The target was 2-amino-4-hydroxy-6-hydroxymethyldihydropteridine diphosphokinase, a folate-pathway enzyme from Bacillota.

Target sequence: MTVCAYLALGSNLGDRAQNLRRAIQRLNEQPGIRVLRVSSVYETDPFGYVEQDAFLNMAIAVETEQSPDQLLETALSVERELGRVRTVRWGPRTIDIDLLLYGTSRVSQDNLMIPHPGLSERAFVLVPLRDVWEGGVLPEHNQTIDHYLSLLVEDHKGVREWGAINWEIESGPSES

Starting nanobody sequence: EVQLVESGGGLVQAGGSLRLSCVASGIKIGLYPMAWYRQPPGNERDWVATIKGRDIEYADSVKGRFTVSRDNAKNTLYLQMNSLEPEDTATYYCWDNWRQIWGQGTLVTVSS

Computed backbone of the complex, before any changes:
């Protein structure tokens, strides 16, 4: 049985757009996963004491036959695979992939919670999710994405549209 | 509202040990990737270690000497640093990957 799941993708190291593109491609190549929709790419600055390069963030919707646990493990596997090209300064993680929603399911485990407990906390998660979300109220929340964004006005202002990613590699030059 | 506060830095002689703490407030840290970075004086920030779920990864320069742990009940991330070398001198920062937030840093100075 297939389920529509939603993943957040982020990168702030190296070729950030290429890291996002490769992550989408690798997820689509996994058994029982098919990318349905991708959001625009958004840029945000890290919050805190020390300045850092900006993040590129996006969300994707996938159709999957994998269970929540299997999908989590697949996401971690793709993160590890893409992080193999690292230097002393960058660490192993060139891409972050997080599971936000899995159909209308609720999962509560030590290493996995669905809906993601931070789902409504930051605009850089909600803005891209809105691009690919086709439902009304969010599962378990009973509120829309726009409702939560209305509570995050200053955070929302920090989320800048960066552009789009052509993640598909087709043999035809006019398709993408 | 959301804060990460590092502590435990200080002056230590080569070969010594320190334990750094990063206390989180306004968030729960147990589900999400956290990391330690360090910035040596006059240099760029370098990755030290990451914990995501049960996976822990270390930079080659600290592997075997440093240990990351997390106490979810205390909402605290730890970095145990053993066999310290002068090259470990840096300001150490805690990083919350989900919320893209840095802590304020704690200075570690290792004298020869």
């Amino acid at each position: 049985m297939t389920v529509c799941a939603y993943l957040a993708l982020g990168s702030n190291l190296g070729d950030r757009a290429q890291n996002l593109r490769r992550a989408i491609q690798r997820l689509n190549e996994q058994p029982g996963i098919r990318v349905l929709r991708v959001s625009s790419v958004y840029e945000t600055d890290p919050f805190g004491y020390v300045e850092q390069d900006a993040f590129l963030n996006m969300a994707i919707a996938v159709e999957t036959e994998q269970s929540p646990d299997q999908l989590l493990e697949t996401a971690l596997s793709v993160e590890r695979e893409l992080g193999r090209v690292r230097t002393v300064r960058w660490g192993p993680r060139t891409i972050d992939i997080d599971l936000l929603l899995y159909g209308t399911s609720r999962v509560s485990q030590d290493n996995l919670m669905i809906p993601h407990p931070g789902l409504s906390e930051r605009a850089f998660v909600l803005v891209p999710l809105r691009d690919v979300w086709e439902g009304g109220v969010l599962p378990e929340h009973n509120q829309t994405i726009d409702h939560y964004l209305s509570l995050l006005v200053e955070d929302h202002k920090g989320v800048r549209e960066w552009g789009a990613i052509n993640w598909e590699i087709e043999s035809g030059p006019s398709e993408s | 509202e959301v804060q990460l506060v590092e502590s435990g830095g200080g002056l230590v002689q080569a070969g010594g040990s320190l334990r750094l703490s990063c206390v989180a407030s306004g968030i729960k840290i147990g589900l999400y990737p956290m990391a330690w970075y360090r910035q040596p004086p006059g240099n760029e920030r370098d990755w030290v270690a990451t914990i995501k779920g049960r996976d822990i990864e270390y930079a080659d320069s600290v592997k075997g000497r440093f240990t990351v742990s997390r106490d979810n009940a205390k909402n605290t991330l730890y970095l145990q640093m053993n066999s310290l070398e002068p090259e470990d001198t840096a300001t150490y920062y805690c990083w919350d990957n989900w919320r893209q937030i840095w802590g304020q840093g704690t200075l570690v100075t290792v004298s020869s």

Residues are numbered sequentially along each chain, without an antibody numbering scheme. All structures and binding effects described here come from computation rather than measurement.

The binder's CDR1 lay against the target's M113 and P117, while CDR2 met a helix bearing target L76, E79 and R80. CDR3 reached the target's acidic strand residues D96 and D98 and its loop around R122. The framework touched target loops around F47 and W90. Each variant was compared with the baseline, the best design up to that point.

## Variant 1: Q100A

The binder's CDR3 residue Q100 hydrogen-bonded to target T44, N57 and the F47 backbone, and packed against F55 and F124. With Q100A, engagement was predicted to be preserved, and the baseline stayed. Alanine touched only target F47, suggesting that glutamine's polar contacts contributed little overall.

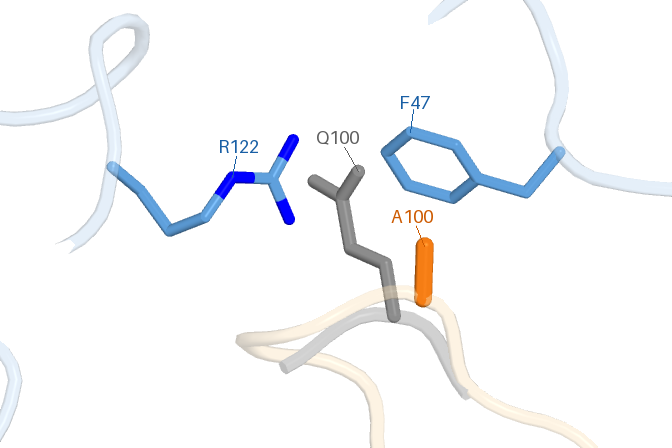
Q100A near target F47 and R122, with the old binder laid onto the new pose (old side chain gray, new orange, target blue). In every panel, a dashed line is a polar contact in that particular model; the discussion ignores those that don't recur across predictions.

## Variant 2: K52P, D55E and R99S

In CDR2, K52 formed salt bridges with target E79 and D98, and D55 with R80; in CDR3, R99 paired with target E121. Introducing K52P, D55E and R99S decreased predicted affinity, and all were dropped. No reliable pose emerged. Losing positive charges beside target acids may have hurt, but no single edit could be blamed.

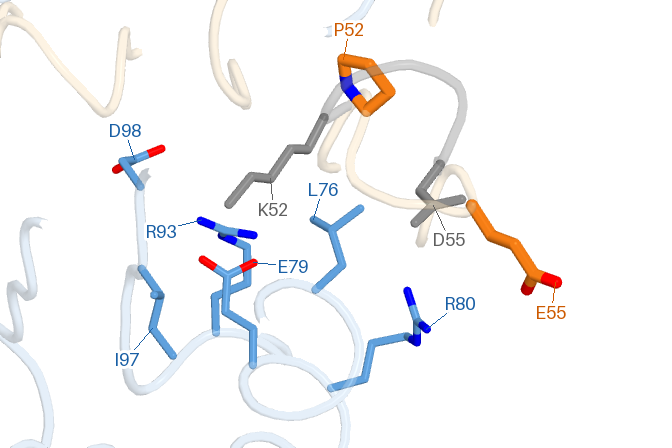
K52P and D55E, laid onto the earlier pose, near target E79, R80 and D98.

## Variant 3: L31Y

The binder's L31, in CDR1, packed against target N111, M113 and P117. The L31Y variant looked like neither a better nor a worse binder in the prediction, and was set aside. Tyrosine touched only target M113 and P117, so its larger ring apparently found nothing extra.

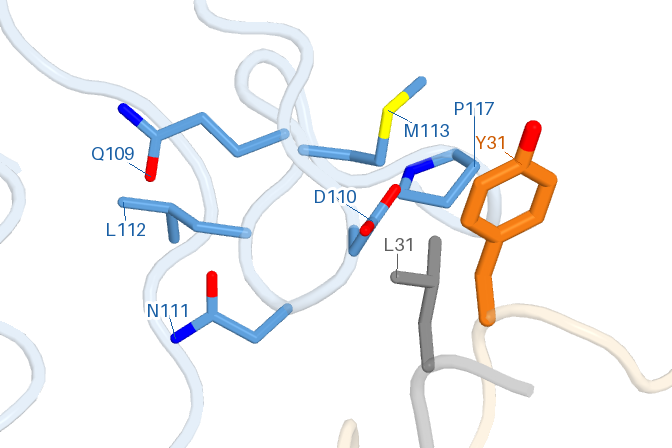
L31Y beside target N111, M113 and P117.

## Variant 4: G30S and L31Y

Here L31Y was joined by G30S, at a neighboring glycine with no consistent target contact. The modelled interaction was undisturbed, and neither edit was kept. Serine grazed target D110, while tyrosine spread across D110 to M113 and P117. Broader contact did not by itself bring a gain.

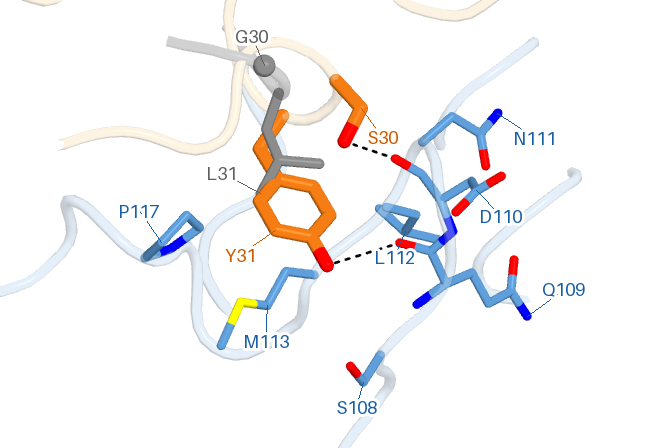
G30S and L31Y along target S108 to M113 and P117.

## Variant 5: Y58T and I101M

The binder's Y58, in CDR2, made no lasting target contact, while I101 in CDR3 rested on target F47. Once Y58T and I101M were made, the binder was expected to grip about as tightly as the baseline, which stood. Threonine stayed clear and methionine still met F47, probably serving as an equivalent hydrophobic partner.

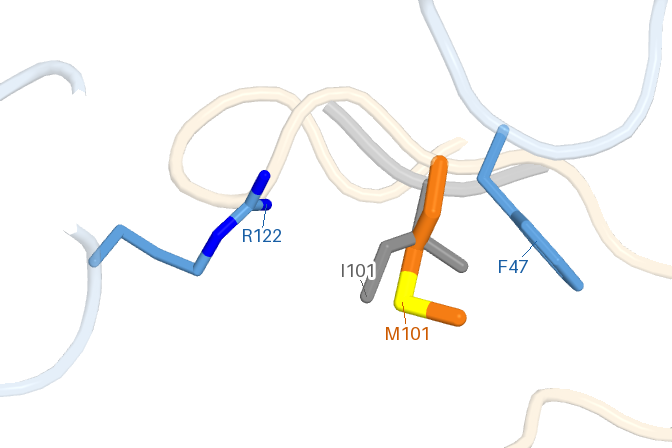
I101M near target F47 and R122.

## Variant 6: Y58H and N97S

Y58H changed the same noncontacting position, and N97S replaced a CDR3 asparagine hydrogen-bonded to target D96. With both edits, engagement was likely to be preserved according to the prediction, so the baseline remained. Histidine stayed off the target, and serine kept the bond to D96, suggesting that either neutral donor would do.

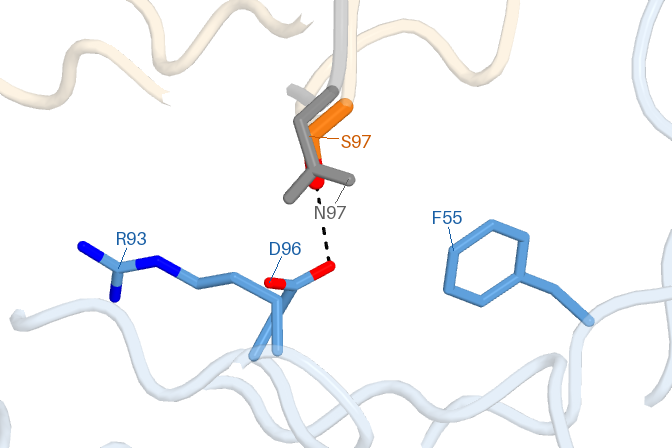
N97S near target F55, R93 and D96.

## Variant 7: G30S

This variant altered only the noncontacting CDR1 glycine. Introducing G30S left predicted affinity unchanged, and it was not adopted. Serine hydrogen-bonded to the target's D110 backbone, but binder W102 lost its bonds to target F47 and Q52, possibly offsetting that addition.

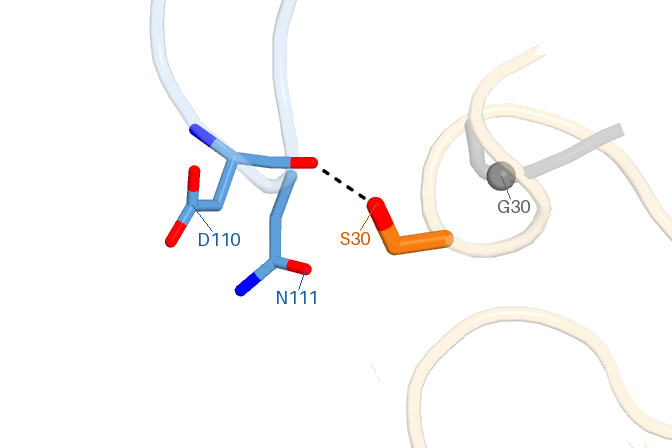
G30S beside target D110 and N111.

## Variant 8: N97D

N97D put an acid in place of the binder asparagine bonded to target D96. The variant looked like a worse binder in the prediction and was discarded. Its pose was uncertain, but aspartate lacks asparagine's side-chain hydrogen-bond donor and would probably repel D96.

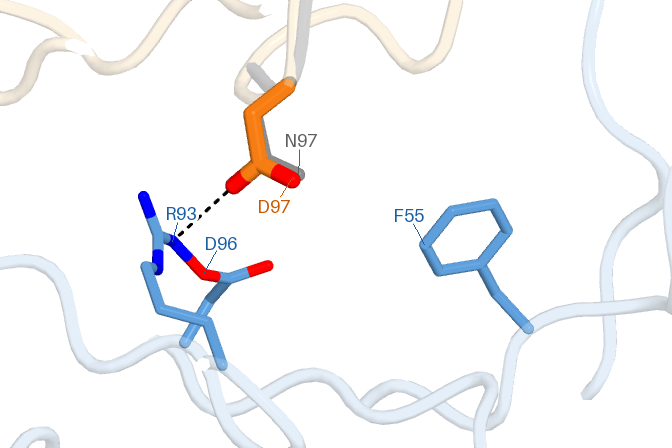
N97D near target F55, R93 and D96.

## Variant 9: E57D, N97K and R99H

The binder's E57, in CDR2, packed against target P92, while N97 bonded to target D96 and R99 to E121 and R122. Due to E57D, N97K and R99H together, the modelled interaction was reinforced, making this the baseline.

Lysine formed a salt bridge with D96. Histidine hydrogen-bonded to E121, kept the backbone bond to R122 and packed against it, while aspartate only brushed target R80. Charge pairing at binder position 97 would fit the earlier results there, although the lysine was never tested alone.

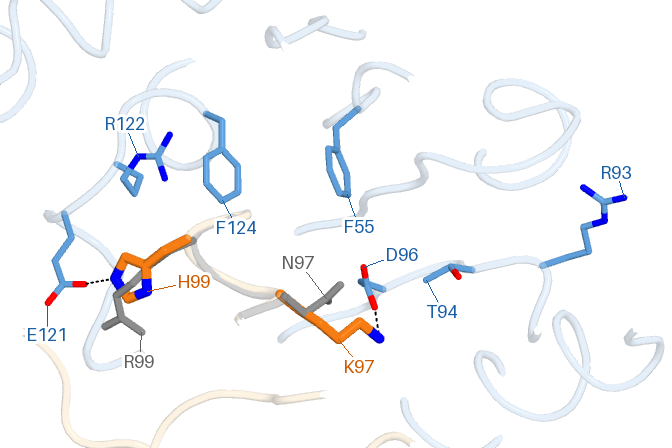
N97K and R99H near target F55, D96, E121 and R122.

## Variant 10: D57E

D57E restored the binder's glutamate where aspartate had skimmed target R80. Once it was made, the computed grip was about as tight as the baseline's, and D57 stayed. Glutamate regained contact with target P92. Either acid seemed acceptable, pointing to the CDR3 edits as the source of the preceding gain.

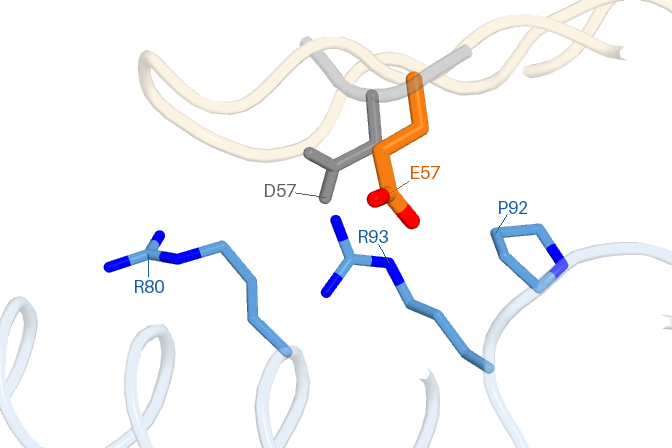
D57E near target R80, P92 and R93.

## Variant 11: R54G, I56T and H99R

In CDR2, R54 grazed target N111 and I56 had no regular contact; in CDR3, H99 engaged target E121 and R122. With R54G, I56T and H99R, engagement was predicted to be impaired, and none was retained. The new CDR2 residues made no consistent contact, and arginine kept only the backbone bond to R122. Losing the E121 bond or loosening CDR2 with glycine could each have contributed.

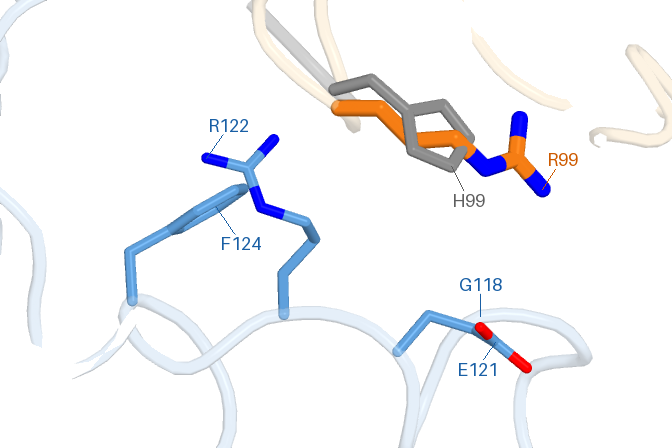
H99R near target E121, R122 and F124.

## Variant 12: L31Y

In the current baseline, binder L31 touched target M113 and P117. Introducing L31Y increased predicted affinity, and the edit was carried forward. Tyrosine hydrogen-bonded to the target's Q109 backbone and lay along Q109 to M113 and P117, while binder R54 gained a salt bridge with target E73. Since L31Y had been neutral earlier, its value apparently depended on the edits adopted since, perhaps through a shift in pose.

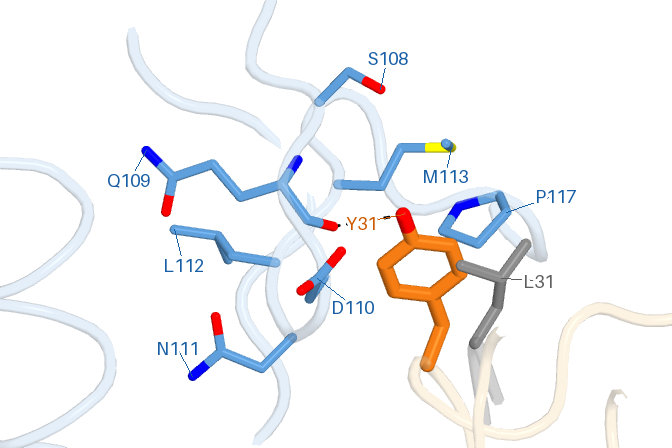
L31Y along target Q109 to M113 and P117.

## Variant 13: W98T

The binder's W98, in CDR3, packed against target D98, H116, G118 and V125. The W98T variant looked like a worse binder in the prediction and was rejected. Threonine made only glancing contact with target R122 and F124, probably leaving empty the space the indole had filled.

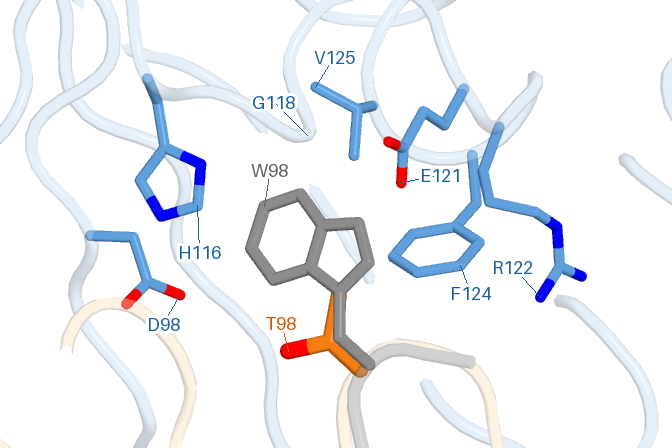
W98T among target D98, H116, G118, R122, F124 and V125.

## Variant 14: G53A

The binder's G53, in CDR2, had no persistent target contact. Due to G53A, the modelled interaction was reinforced, and this became the baseline. Alanine packed against target L72; binder R54 also paired with target D69, and framework R70 bonded to target N111. The methyl group may have filled a small gap or steadied the loop.

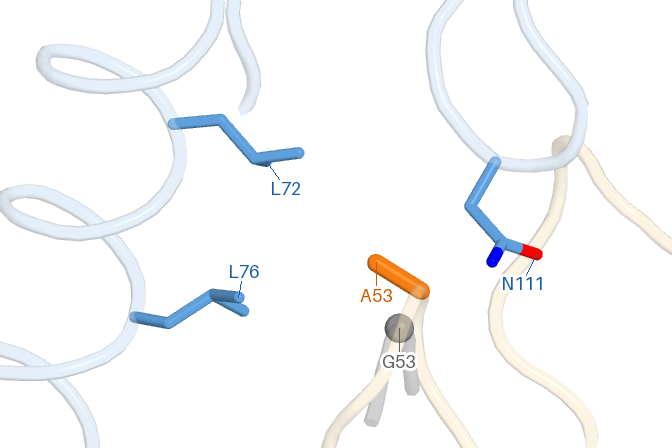
G53A near target L72, L76 and N111.

## Variant 15: K52R

By now, binder K52 formed salt bridges with target E79, D96 and D98 and hydrogen-bonded to the I97 backbone. Once K52R was made, the binder was predicted to grip far more loosely, so lysine stayed. No dependable pose was found. Charge was conserved, suggesting that arginine's broad, flat end could not fit where lysine's compact amine had sat.

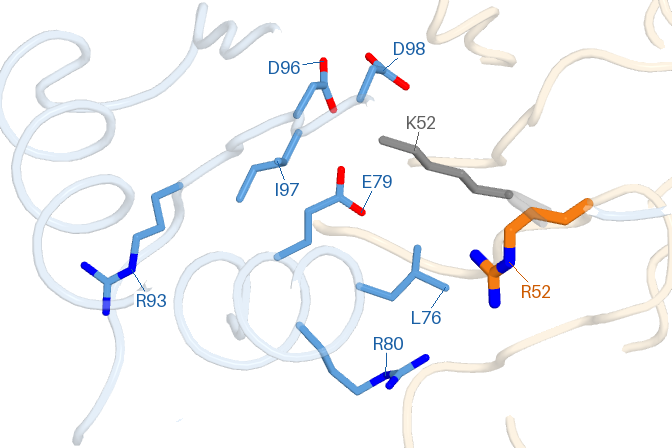
K52R near target E79, D96, I97 and D98.

## Variant 16: G30S and P33S

In CDR1, G30 lightly touched target D110 and N111, and P33 had no consistent contact. With G30S and P33S, engagement was predicted to be enhanced, and both entered the baseline. S30 hydrogen-bonded to the target's D110 backbone, while S33 stayed clear. That bond had brought no gain in variant 7, so the contacts alone did not explain this result. Removing proline, or the edits adopted since, may have mattered.

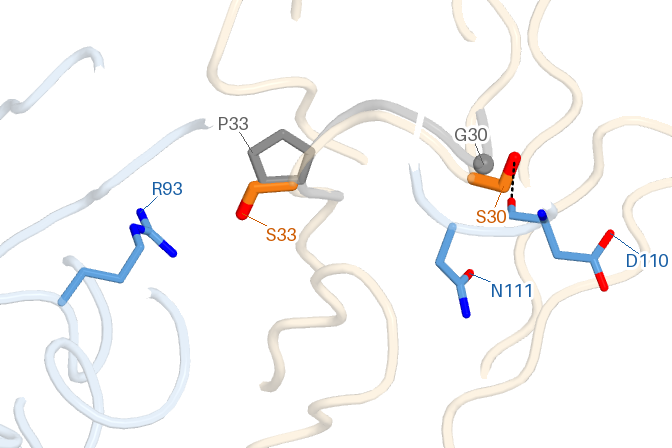
G30S and P33S near target R93, D110 and N111.

## Variant 17: D55G

The binder's D55 packed against target L76 and R80 and formed a salt bridge with R80. Introducing D55G sharply decreased predicted affinity, and it was dropped. Glycine lost those contacts, and binder K52 lost its bonds to target D96, I97 and D98. The aspartate probably helped hold CDR2 in position for that lysine.

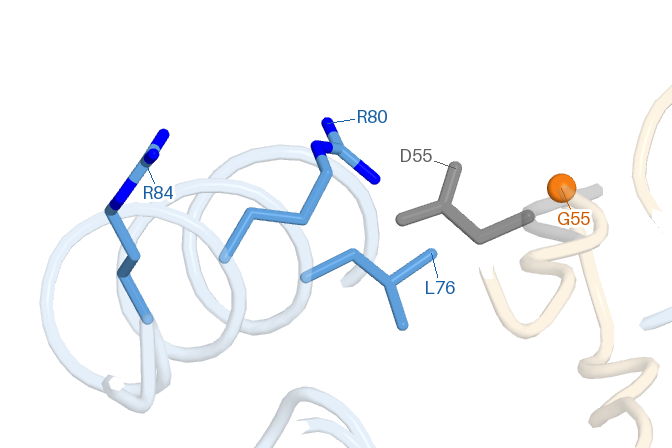
D55G near target L76, R80 and R84.

## The final design

Variant 16 was the best overall, carrying G30S, L31Y, P33S, G53A, E57D, N97K and R99H. It was predicted to bind far better than the start, with a confidently modelled interface.

Final sequence: EVQLVESGGGLVQAGGSLRLSCVASGIKISYYSMAWYRQPPGNERDWVATIKARDIDYADSVKGRFTVSRDNAKNTLYLQMNSLEPEDTATYYCWDKWHQIWGQGTLVTVSS

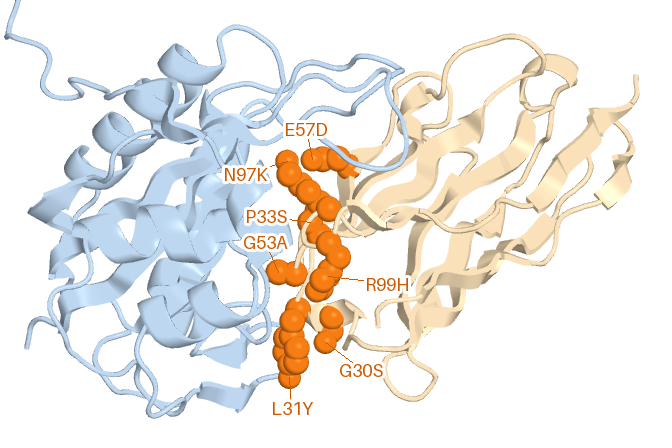
The final complex, with the target pale blue, the binder pale orange and changed side chains as orange spheres.

## What this target wants

The predictions favored lysine specifically at binder position 52, facing target E79, D96 and D98, supported by D55 against target R80. They also favored a large aromatic at binder 98, with tryptophan packing between target H116 and V125. Lysine at 97 and histidine at 99, facing target D96 and E121, were favored as part of a combined change.

Around this core, the predictions preferred binder A53 and, depending on the other edits, Y31 and the S30/S33 pair, with S30 and Y31 bonding to the backbone of the target's Q109–D110 loop. Binder positions 57, 58, 100 and 101 tolerated the substitutions tried. Framework E44 and W47 held the target's R89–P92 loop in the final model but were never varied.

The predictions argued against arginine at binder 52, glycine at 55, an acid at 97 and a small side chain at 98.